# Reshaping a minibinder for a HAD family hydrolase

The starting design, a 93-residue minibinder, rests its first and third helices against a bacterial HAD family hydrolase. All structures and binding outcomes here come from computer prediction, not measurement.

Target: MIKSIVFDLNGVILDSSTHRMDEEMVDLLRYLSDTDFKLHLFSNTSKQAINILDAKYDFLKYFHNVILVEDTGLSKPSDASFENLLKVTGEAGEEMVYIDDGKDNLRQAERYGMIAIPFVDADRLRISLASLDI

Starting design: SKSPNGELTPEEVKAIQARNQRVIERFEKLIEEQKAKGKPPNKEQEGLFKKAQDVLQELKEKFGQGASHKELEDLEDEFVDTMLEHDNAYIAQ

Co-folded model of the target and the binder:
């Protein structure tokens, strides 16, 4: 049974070229945060950059865990980074939906038993989540 | 929440400014910790940080003057971009 939804930052919540967040994605995070699903942020982005972005968007409050490669030195898509995600959350991969725009990260998430959703946009993501009863 | 036309409310702008101030304070602490380790900021890092503080001050002044939401958002974007550039220069050095 799915218990959590894991989000990449860049190319999913944040537009990589402008460093701006899609308002529809922030709205989706707010909506999901009011459900029983736990939200986790899993990103190669620095802690300082995350805090700078949170000043504008106030988005970190929606996440149960914020897991940054800088905290561990273990970057995605390494085995160690995904093992740390499972360790920090205490969840099995089969209990997770994983959302990312990077093929290597998606492939790695599948190796750990996660349901990997390639990100296109918020509308497509809402449809994919609804198909999983989310 | 946003106003009916999608613009930030005055309360949202004040909250953003408070969070911006906390970002400045976190970096002040980080800078002091790095100085204690013999890693003081270089002139580029000092310039970017000063610029970010000036942008934050301008944001406060323009908000008090009733500047448009577009102008306030542009200033907040400039603050974010300047701080991200400062963060990159700091880490890379």
């Amino acid at each position: 049974m799915i218990k959590s939804i894991v989000f990449d930052l860049n190319g999913v919540i944040l537009d990589s070229s402008t460093h701006r967040m899609d308002e529809e994605m922030v709205d989706l995070l707010r909506y999901l945060s009011d459900t029983d699903f736990k939200l986790h942020l899993f990103s190669n982005t620095s802690k300082q950059a995350i805090n700078i972005l949170d000043a504008k968007y106030d988005f970190l409050k929606y996440f149960h865990n914020v897991i940054l490669v800088e905290d561990t030195g273990l970057s995605k898509p390494s085995d160690a980074s995904f093992e740390n995600l499972l360790k920090v959350t205490g969840e099995a991969g089969e209990e997770m939906v994983y959302i990312d725009d990077g093929k290597d990260n998606l492939r790695q998430a599948e190796r750990y038993g996660m349901i990997a959703i390639p990100f296109v946009d918020a509308d497509r993501l809402r449809i994919s989540l609804a198909s999983l009863d989310i | 929440s946003k106003s009916p036309n999608g613009e930030l409310t005055p309360e949202e702008v004040k909250a953003i400014q408070a969070r911006n101030q906390r970002v400045i304070e976190r970096f002040e602490k980080l800078i002091e910790e790095q100085k204690a380790k013999g890693k003081p900021p270089n002139k580029e890092q000092e310039g970017l940080f000063k610029k970010a503080q000036d942008v934050l001050q301008e944001l406060k002044e323009k908000f008090g003057q009733g500047a448009s939401h577009k102008e306030l958002e542009d200033l907040e974007d400039e603050f974010v971009d300047t701080m991200l550039e400062h963060d990159n220069a700091y880490i890379a050095q």

The binder's Val23, Phe27, Val80, Met83 and Leu84 surround Ile52, on a target helix. Nearby, binder Arg19 forms a salt bridge with target Asp58, while binder Glu73, Asp77 and Asp81 pair with the target's positive Lys56 and Arg20.

In each trial, a script makes two substitutions in the running best, which is replaced only if the variant improves on it.

## Trial 1: E76D and V80L

Problem. Binder Glu76 lies against target Lys56, and binder Val80 against Ile52 and Lys56. Would E76D and V80L help or hurt predicted binding?

Solution. Hurt. Asp76 gains a salt bridge to Lys56 and Leu80 keeps valine's partners, but binder Arg19 loses several contacts. The larger leucine may nudge the helices out of place.

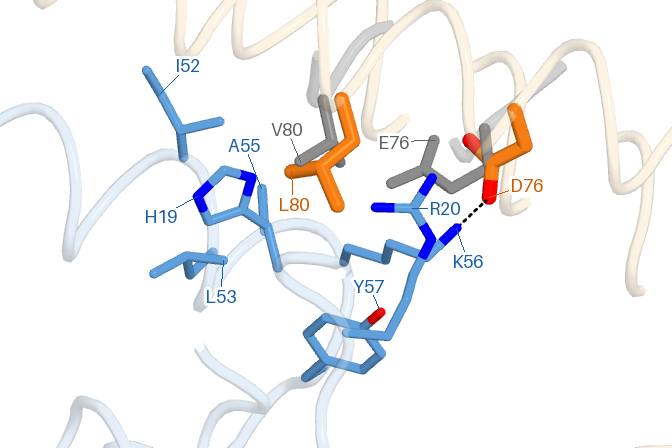
V80L and E76D near target Ile52 and Lys56, with old side chains gray, new ones orange and target residues blue. Here and below, any dashes link polar atoms that lie close in one sampled model; the text follows the consensus of the predictions, so the two can differ.

## Trial 2: E73R and D87Y

Problem. Binder Glu73 pairs with target Lys56, and binder Asp87 hydrogen-bonds to target Ser46. Is the E73R/D87Y variant predicted to bind less well than the running best?

Solution. Yes, far less well. It cannot be placed reliably on the target. Arginine probably repels Lys56, and tyrosine may be too bulky beside Ser46.

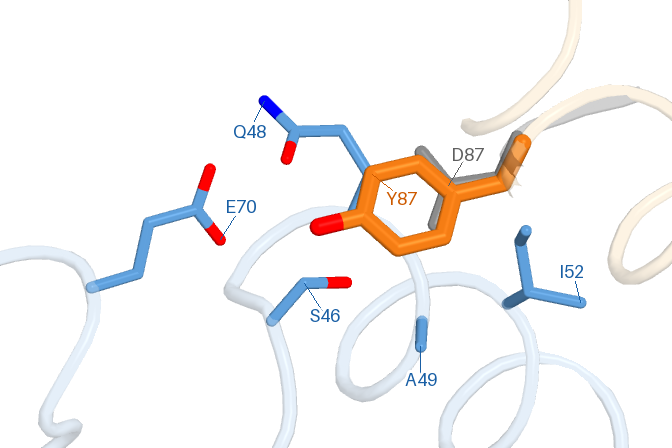
D87Y, overlaid on the earlier design's pose, near target Ser46 and Gln48.

## Trial 3: L30S and L84N

Problem. Binder Leu30 grazes target Gln48, while binder Leu84 nestles against His19, Ala49 and Ile52. With L30S and L84N, would the modelled grip be firmer?

Solution. No, less firm. The binder slides, bringing Ser30 to Ile52 and leaving Asn84 only brushing Ala49. A polar amide probably suits this largely nonpolar patch poorly.

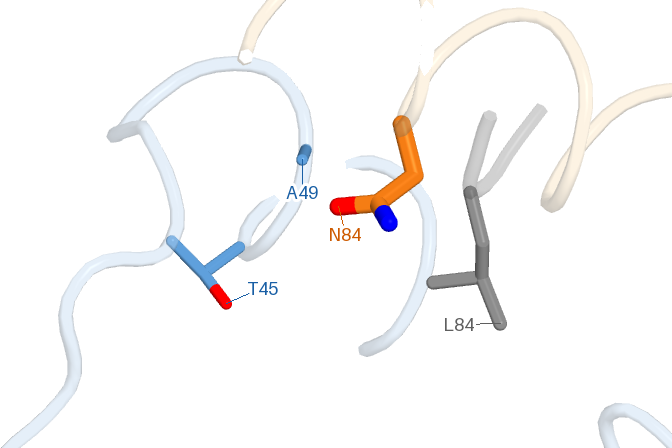
L84N near target Thr45 and Ala49.

## Trial 4: N20S and F27S

Problem. Binder Asn20 brushes target Ala55, and binder Phe27 leans on Gln48 and Ile52. What is the predicted effect of N20S and F27S?

Solution. Positive, and strongly so: this becomes the running best. Ser20 still only brushes Ala55 and Ser27 has no lasting contact, so the contacts do not explain the gain.

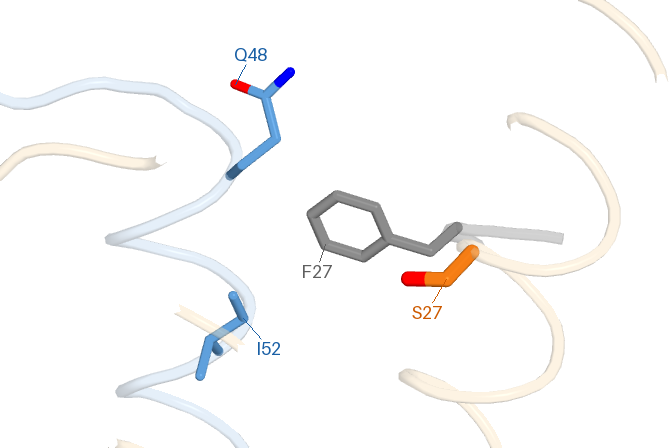
F27S beside target Gln48 and Ile52.

## Trial 5: I16P and I91V

Problem. Binder Ile16 skims target Ala55 and Lys56, while binder Ile91 meets Asn10, Leu14, His19 and Thr45. Is the binder improved by I16P and I91V?

Solution. It appears not; predicted binding worsens sharply. Neither new residue stays in contact, and binder Arg19 loses its salt bridge to Asp58. Proline, lacking a backbone NH, may distort the helix that carries Arg19.

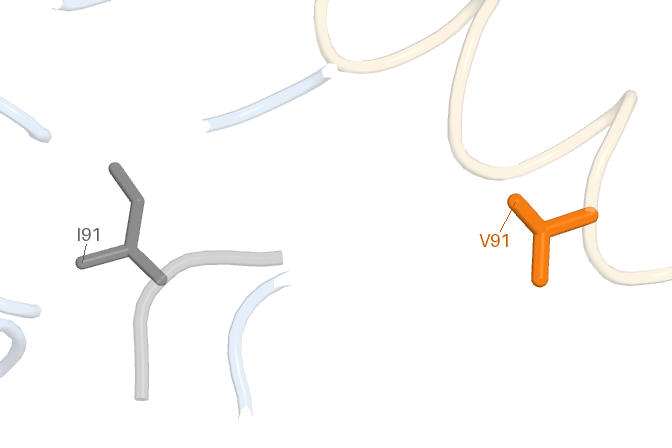
I91V, with no target residue close enough to draw.

## Trial 6: E76R and Q93H

Problem. Binder Glu76 rests against target Lys56, and the binder's terminal Gln93 grazes Asn10. Do E76R and Q93H give better predicted affinity than the running best has?

Solution. No, poorer. Arg76 puts positive charge beside Lys56, His93 merely brushes target Asn44, and binder Asp81 loses its salt bridge to Arg20. Repulsion is a plausible cause.

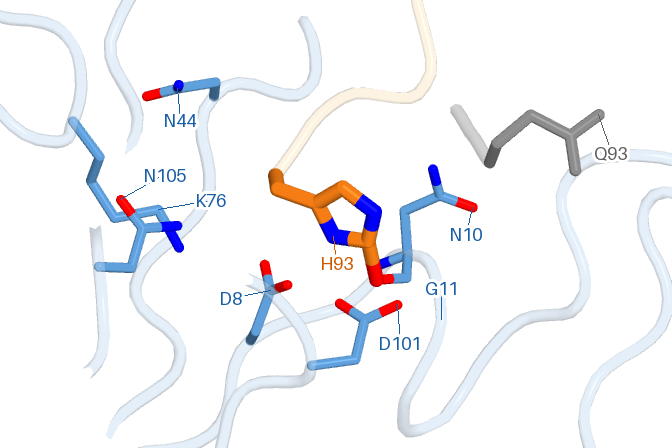
Q93H near target Asn10 and Asn44.

## Trial 7: S20A and D77E

Problem. Binder Ser20 lightly meets target Ala55, and binder Asp77 pairs with both Arg20 and Lys56. Would S20A and D77E help or hurt the modelled interaction?

Solution. Hurt. The binder docks differently, with Ala20 out of contact and Glu77 paired with target Arg107. Glutamate keeps the charge but may be too long for the original double salt bridge.

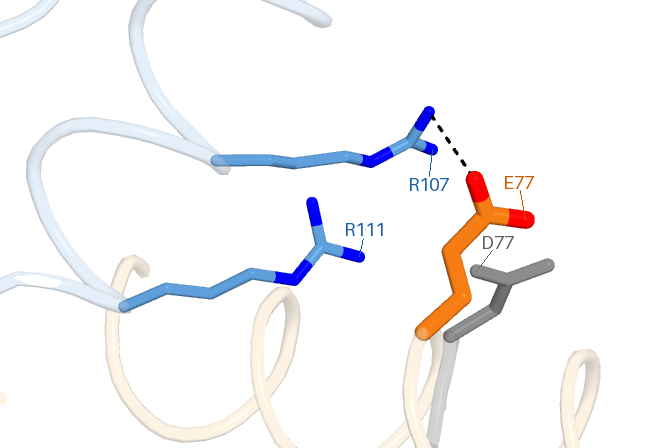
D77E near target Arg107 and Arg111.

## Trial 8: D77P and D87E

Problem. Binder Asp77 links target Arg20 and Lys56, and binder Asp87 currently lies against Gln48 and Ile52. Is the D77P/D87E variant expected to bind less well than the running best?

Solution. Yes, less well. In a new orientation, Pro77 grazes target Arg111 and Glu87 approaches the like-charged Glu110. Proline cannot form salt bridges and probably strains the third helix.

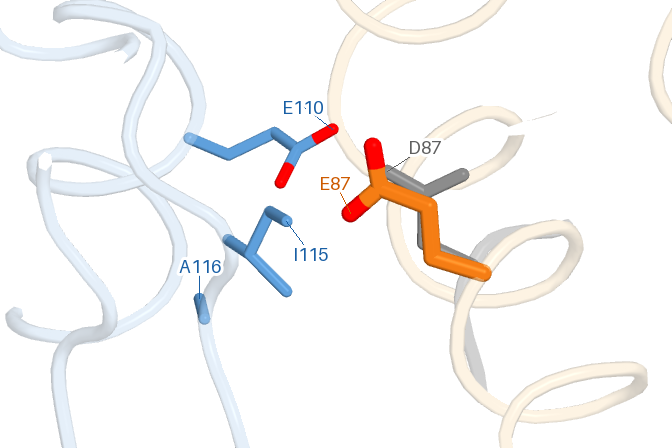
D87E near target Glu110.

## Trial 9: E73R and V80L

Problem. Binder Glu73 now only skims target Lys56, and binder Val80 contacts Ile52. Would E73R and V80L make the predicted hold firmer?

Solution. No, much less firm. The binder relocates: Arg73 pairs with target Asp79 but nears Arg111, and Leu80 meets Arg107, Glu110 and Arg111. Reversed charge and added bulk may both disfavor the original site.

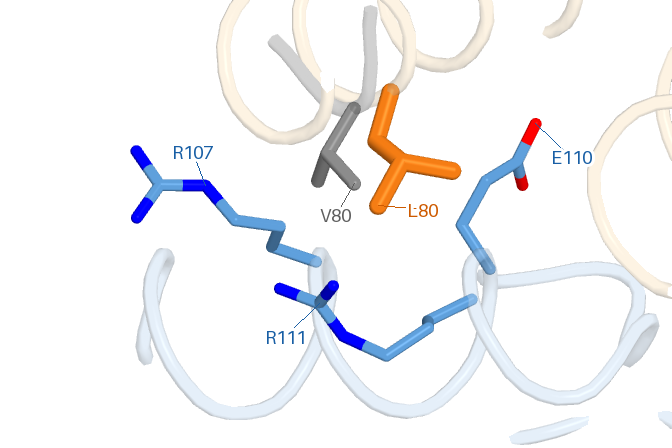
V80L near target Arg107, Glu110 and Arg111.

## Trial 10: S20T and L84N

Problem. Binder Ser20 grazes target Ala55, and binder Leu84 sits against Ala49 and Ile52. How do S20T and L84N affect computed binding?

Solution. Negatively. The binder reorients and Thr20 loses contact. Asn84 meets target Thr45 and Ala49 and hydrogen-bonds to the Ser46 backbone, which apparently does not replace leucine's nonpolar fit with Ile52.

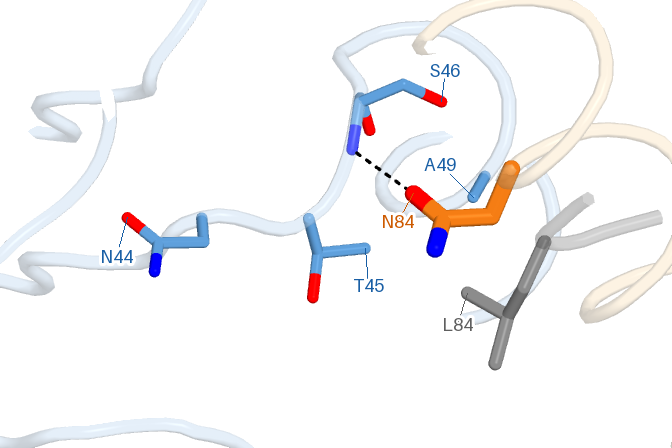
L84N near target Thr45, Ser46 and Ala49.

## Trial 11: E73K and D81E

Problem. Binder Glu73 sits at the fringe of target Lys56, and binder Asp81 pairs with Arg20. Do E73K and D81E improve the binder?

Solution. It appears not; predicted binding is far worse. Glu81 preserves the salt bridge, but Lys73 faces Lys56, and binder Val80 trades Ile52 for Lys56. Repulsion between the lysines is the likelier cause.

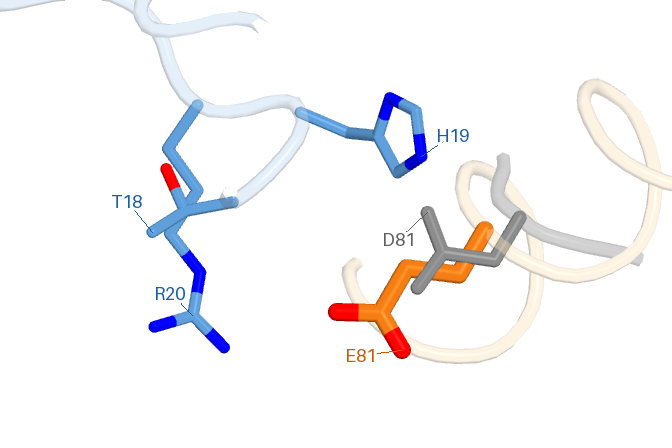
D81E beside target His19 and Arg20.

## Trial 12: I16W and D77W

Problem. Binder Ile16 brushes target Ala55 and Lys56, while binder Asp77 pairs with Arg20 and Lys56. Do I16W and D77W raise predicted affinity above that of the running best?

Solution. No, it is far poorer. Trp16 presses against Ala55 and Lys56 and hydrogen-bonds to the Ala55 backbone, while Trp77 meets Arg20, Lys56 and Tyr57. These contacts probably cannot make up for aspartate's lost charge, even though binder Glu76 now pairs with Lys56.

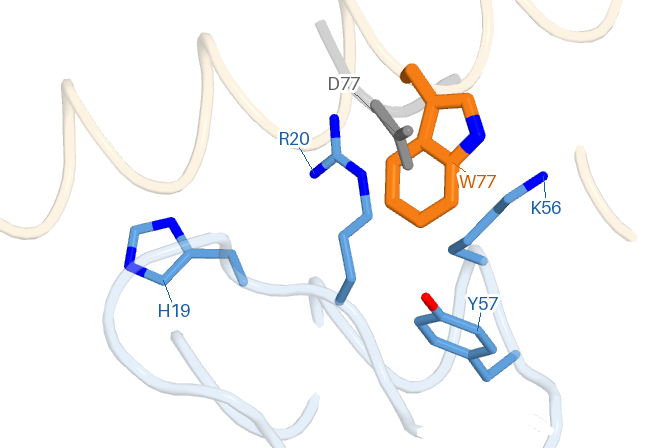
D77W among target Arg20, Lys56 and Tyr57.

## Trial 13: I16F and I91Y

Problem. Binder Ile16 skims target Ala55 and Lys56, and binder Ile91 contacts Asn10, Leu14, His19 and Thr45. Would I16F and I91Y help or hurt predicted binding?

Solution. Neither, really, so the running best stands. Phe16 settles against Ala55 and Lys56, while Tyr91 loses contact. The effects may cancel, or both positions may matter little for packing.

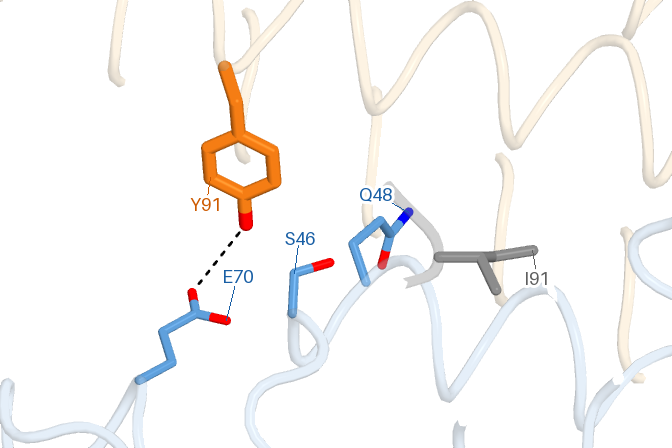
I91Y near target Ser46, Gln48 and Glu70.

## Trial 14: S27F and E76I

Problem. Binder Ser27 has no persistent partner, and binder Glu76 lies along target Lys56. Is the S27F/E76I variant predicted to bind less well than the running best?

Solution. No, it is predicted to bind better and becomes the running best. Phe27 regains target Gln48 and Ile52, and Ile76 rests against Lys56, perhaps along its hydrocarbon stem. Either could contribute. The phenylalanine's return hints that N20S drove trial 4's gain, though it is not tested alone.

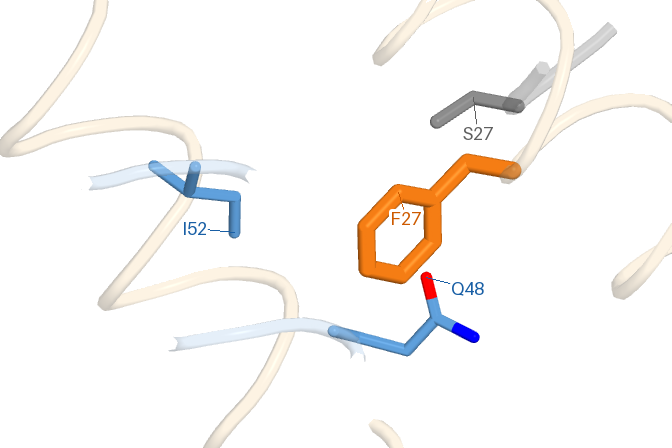
S27F beside target Gln48 and Ile52.

## Trial 15: F27S and D81Y

Problem. Binder Phe27 covers target Gln48 and Ile52, and binder Asp81 pairs with Arg20. With F27S and D81Y, would the modelled hold be firmer?

Solution. No, far less firm. The binder slips, Ser27 loses contact, and Tyr81 meets target Leu14, Ser16 and His19. Since serine at 27 is tolerated in trial 4, the lost salt bridge is the stronger suspect.

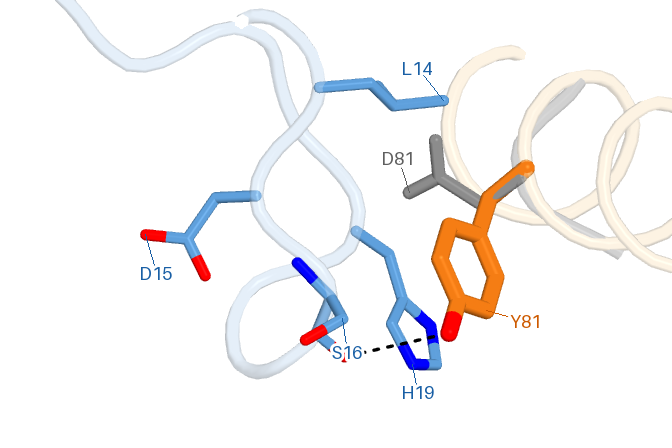
D81Y near target Leu14, Ser16 and His19.

## Trial 16: R19N and I76Y

Problem. Binder Arg19 pairs with target Asp58 and hydrogen-bonds to the Asp54 and Ala55 backbone, while binder Ile76 contacts Lys56. What is the predicted effect of R19N and I76Y?

Solution. Negative. Tyr76 keeps Lys56, but the short, neutral Asn19 loses contact. Binder Arg22 takes over Asp58 and binder Arg26 bonds to the Asp54 backbone, perhaps compensating in part.

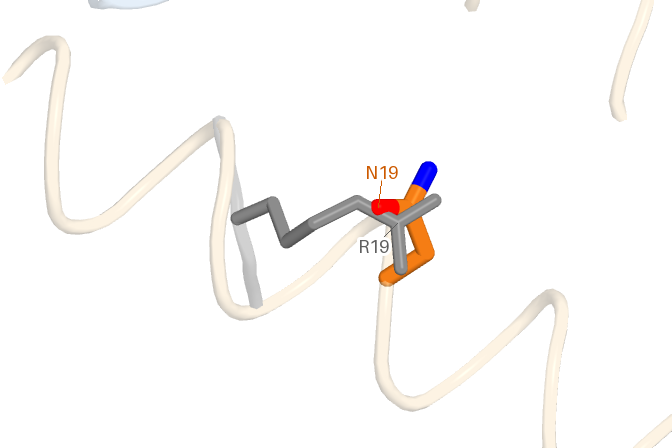
R19N, with no target residue near enough to show.

## Trial 17: R19A and V80L

Problem. Binder Arg19 engages target Asp54, Ala55 and Asp58, and binder Val80 lies against Lys56. Is the binder improved by R19A and V80L?

Solution. It appears not; predicted binding worsens greatly, and no trustworthy docked arrangement emerges. Alanine offers neither arginine's charge nor its side-chain hydrogen bonds, and leucine may add crowding.

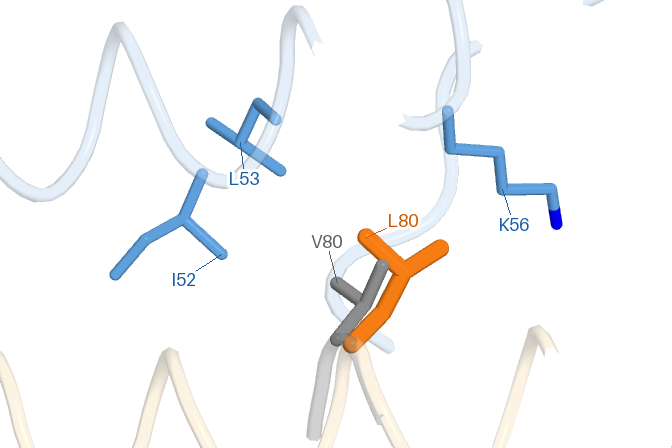
V80L, overlaid on the earlier design's pose, near target Ile52, Leu53 and Lys56.

## Trial 18: R26I and D87T

Problem. Binder Arg26 grazes target Asn51, and binder Asp87 hydrogen-bonds to Ser46. Do R26I and D87T give better predicted affinity than the running best has?

Solution. No, about equal, so neither is kept. The binder's position changes somewhat, Ile26 loses contact, and Thr87 meets target Ile52. That packing may offset the lost hydrogen bond.

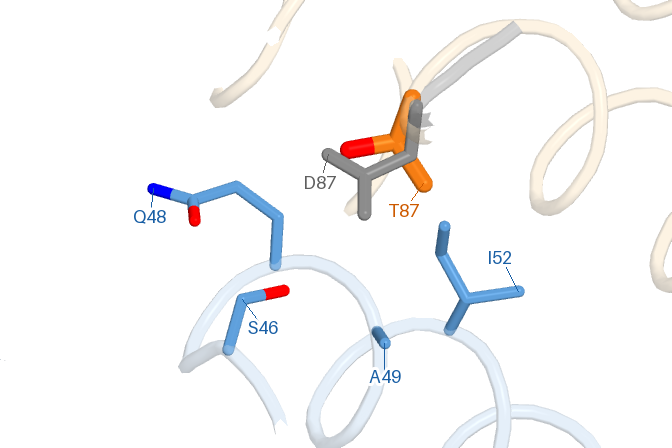
D87T near target Ser46 and Ile52.

## The final design

The best design overall comes from trial 14. It differs from the start only by N20S and E76I, yet is predicted to bind far better, with a confidently modelled interface.

Final design: SKSPNGELTPEEVKAIQARSQRVIERFEKLIEEQKAKGKPPNKEQEGLFKKAQDVLQELKEKFGQGASHKELEDLIDEFVDTMLEHDNAYIAQ

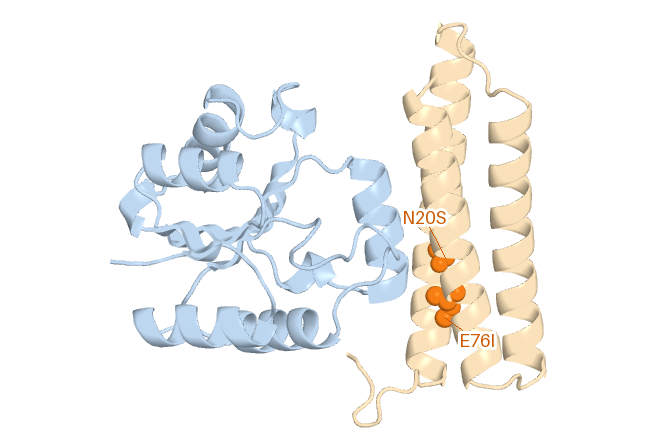
The final complex, with the target pale blue, the binder pale orange and the side chains that differ from the start as orange spheres.

## What this target wants

Because substitutions come in pairs, preferences at single positions are inferences. The predictions favor nonpolar cover for target Ile52, supplied by binder Val23, Phe27, Met83 and Leu84, with the compact Val80 alongside at Lys56. Phe27 appears replaceable, but every variant with asparagine at 84 or leucine at 80 fares worse.

Around that core, they favor complementary charge: binder Arg19 for target Asp58 and the neighboring backbone, Asp77 for Arg20 and Lys56, and Asp81 for Arg20. Both improved designs have a small serine at binder position 20, and the best has isoleucine at 76 against Lys56. Binder Asp87 hydrogen-bonds to target Ser46, though threonine seems acceptable there.

The predictions disfavor positive side chains at binder positions 73 and 76, proline within the contacting helices, and trading the salt bridges at 77 or 81 for bulky aromatic contacts.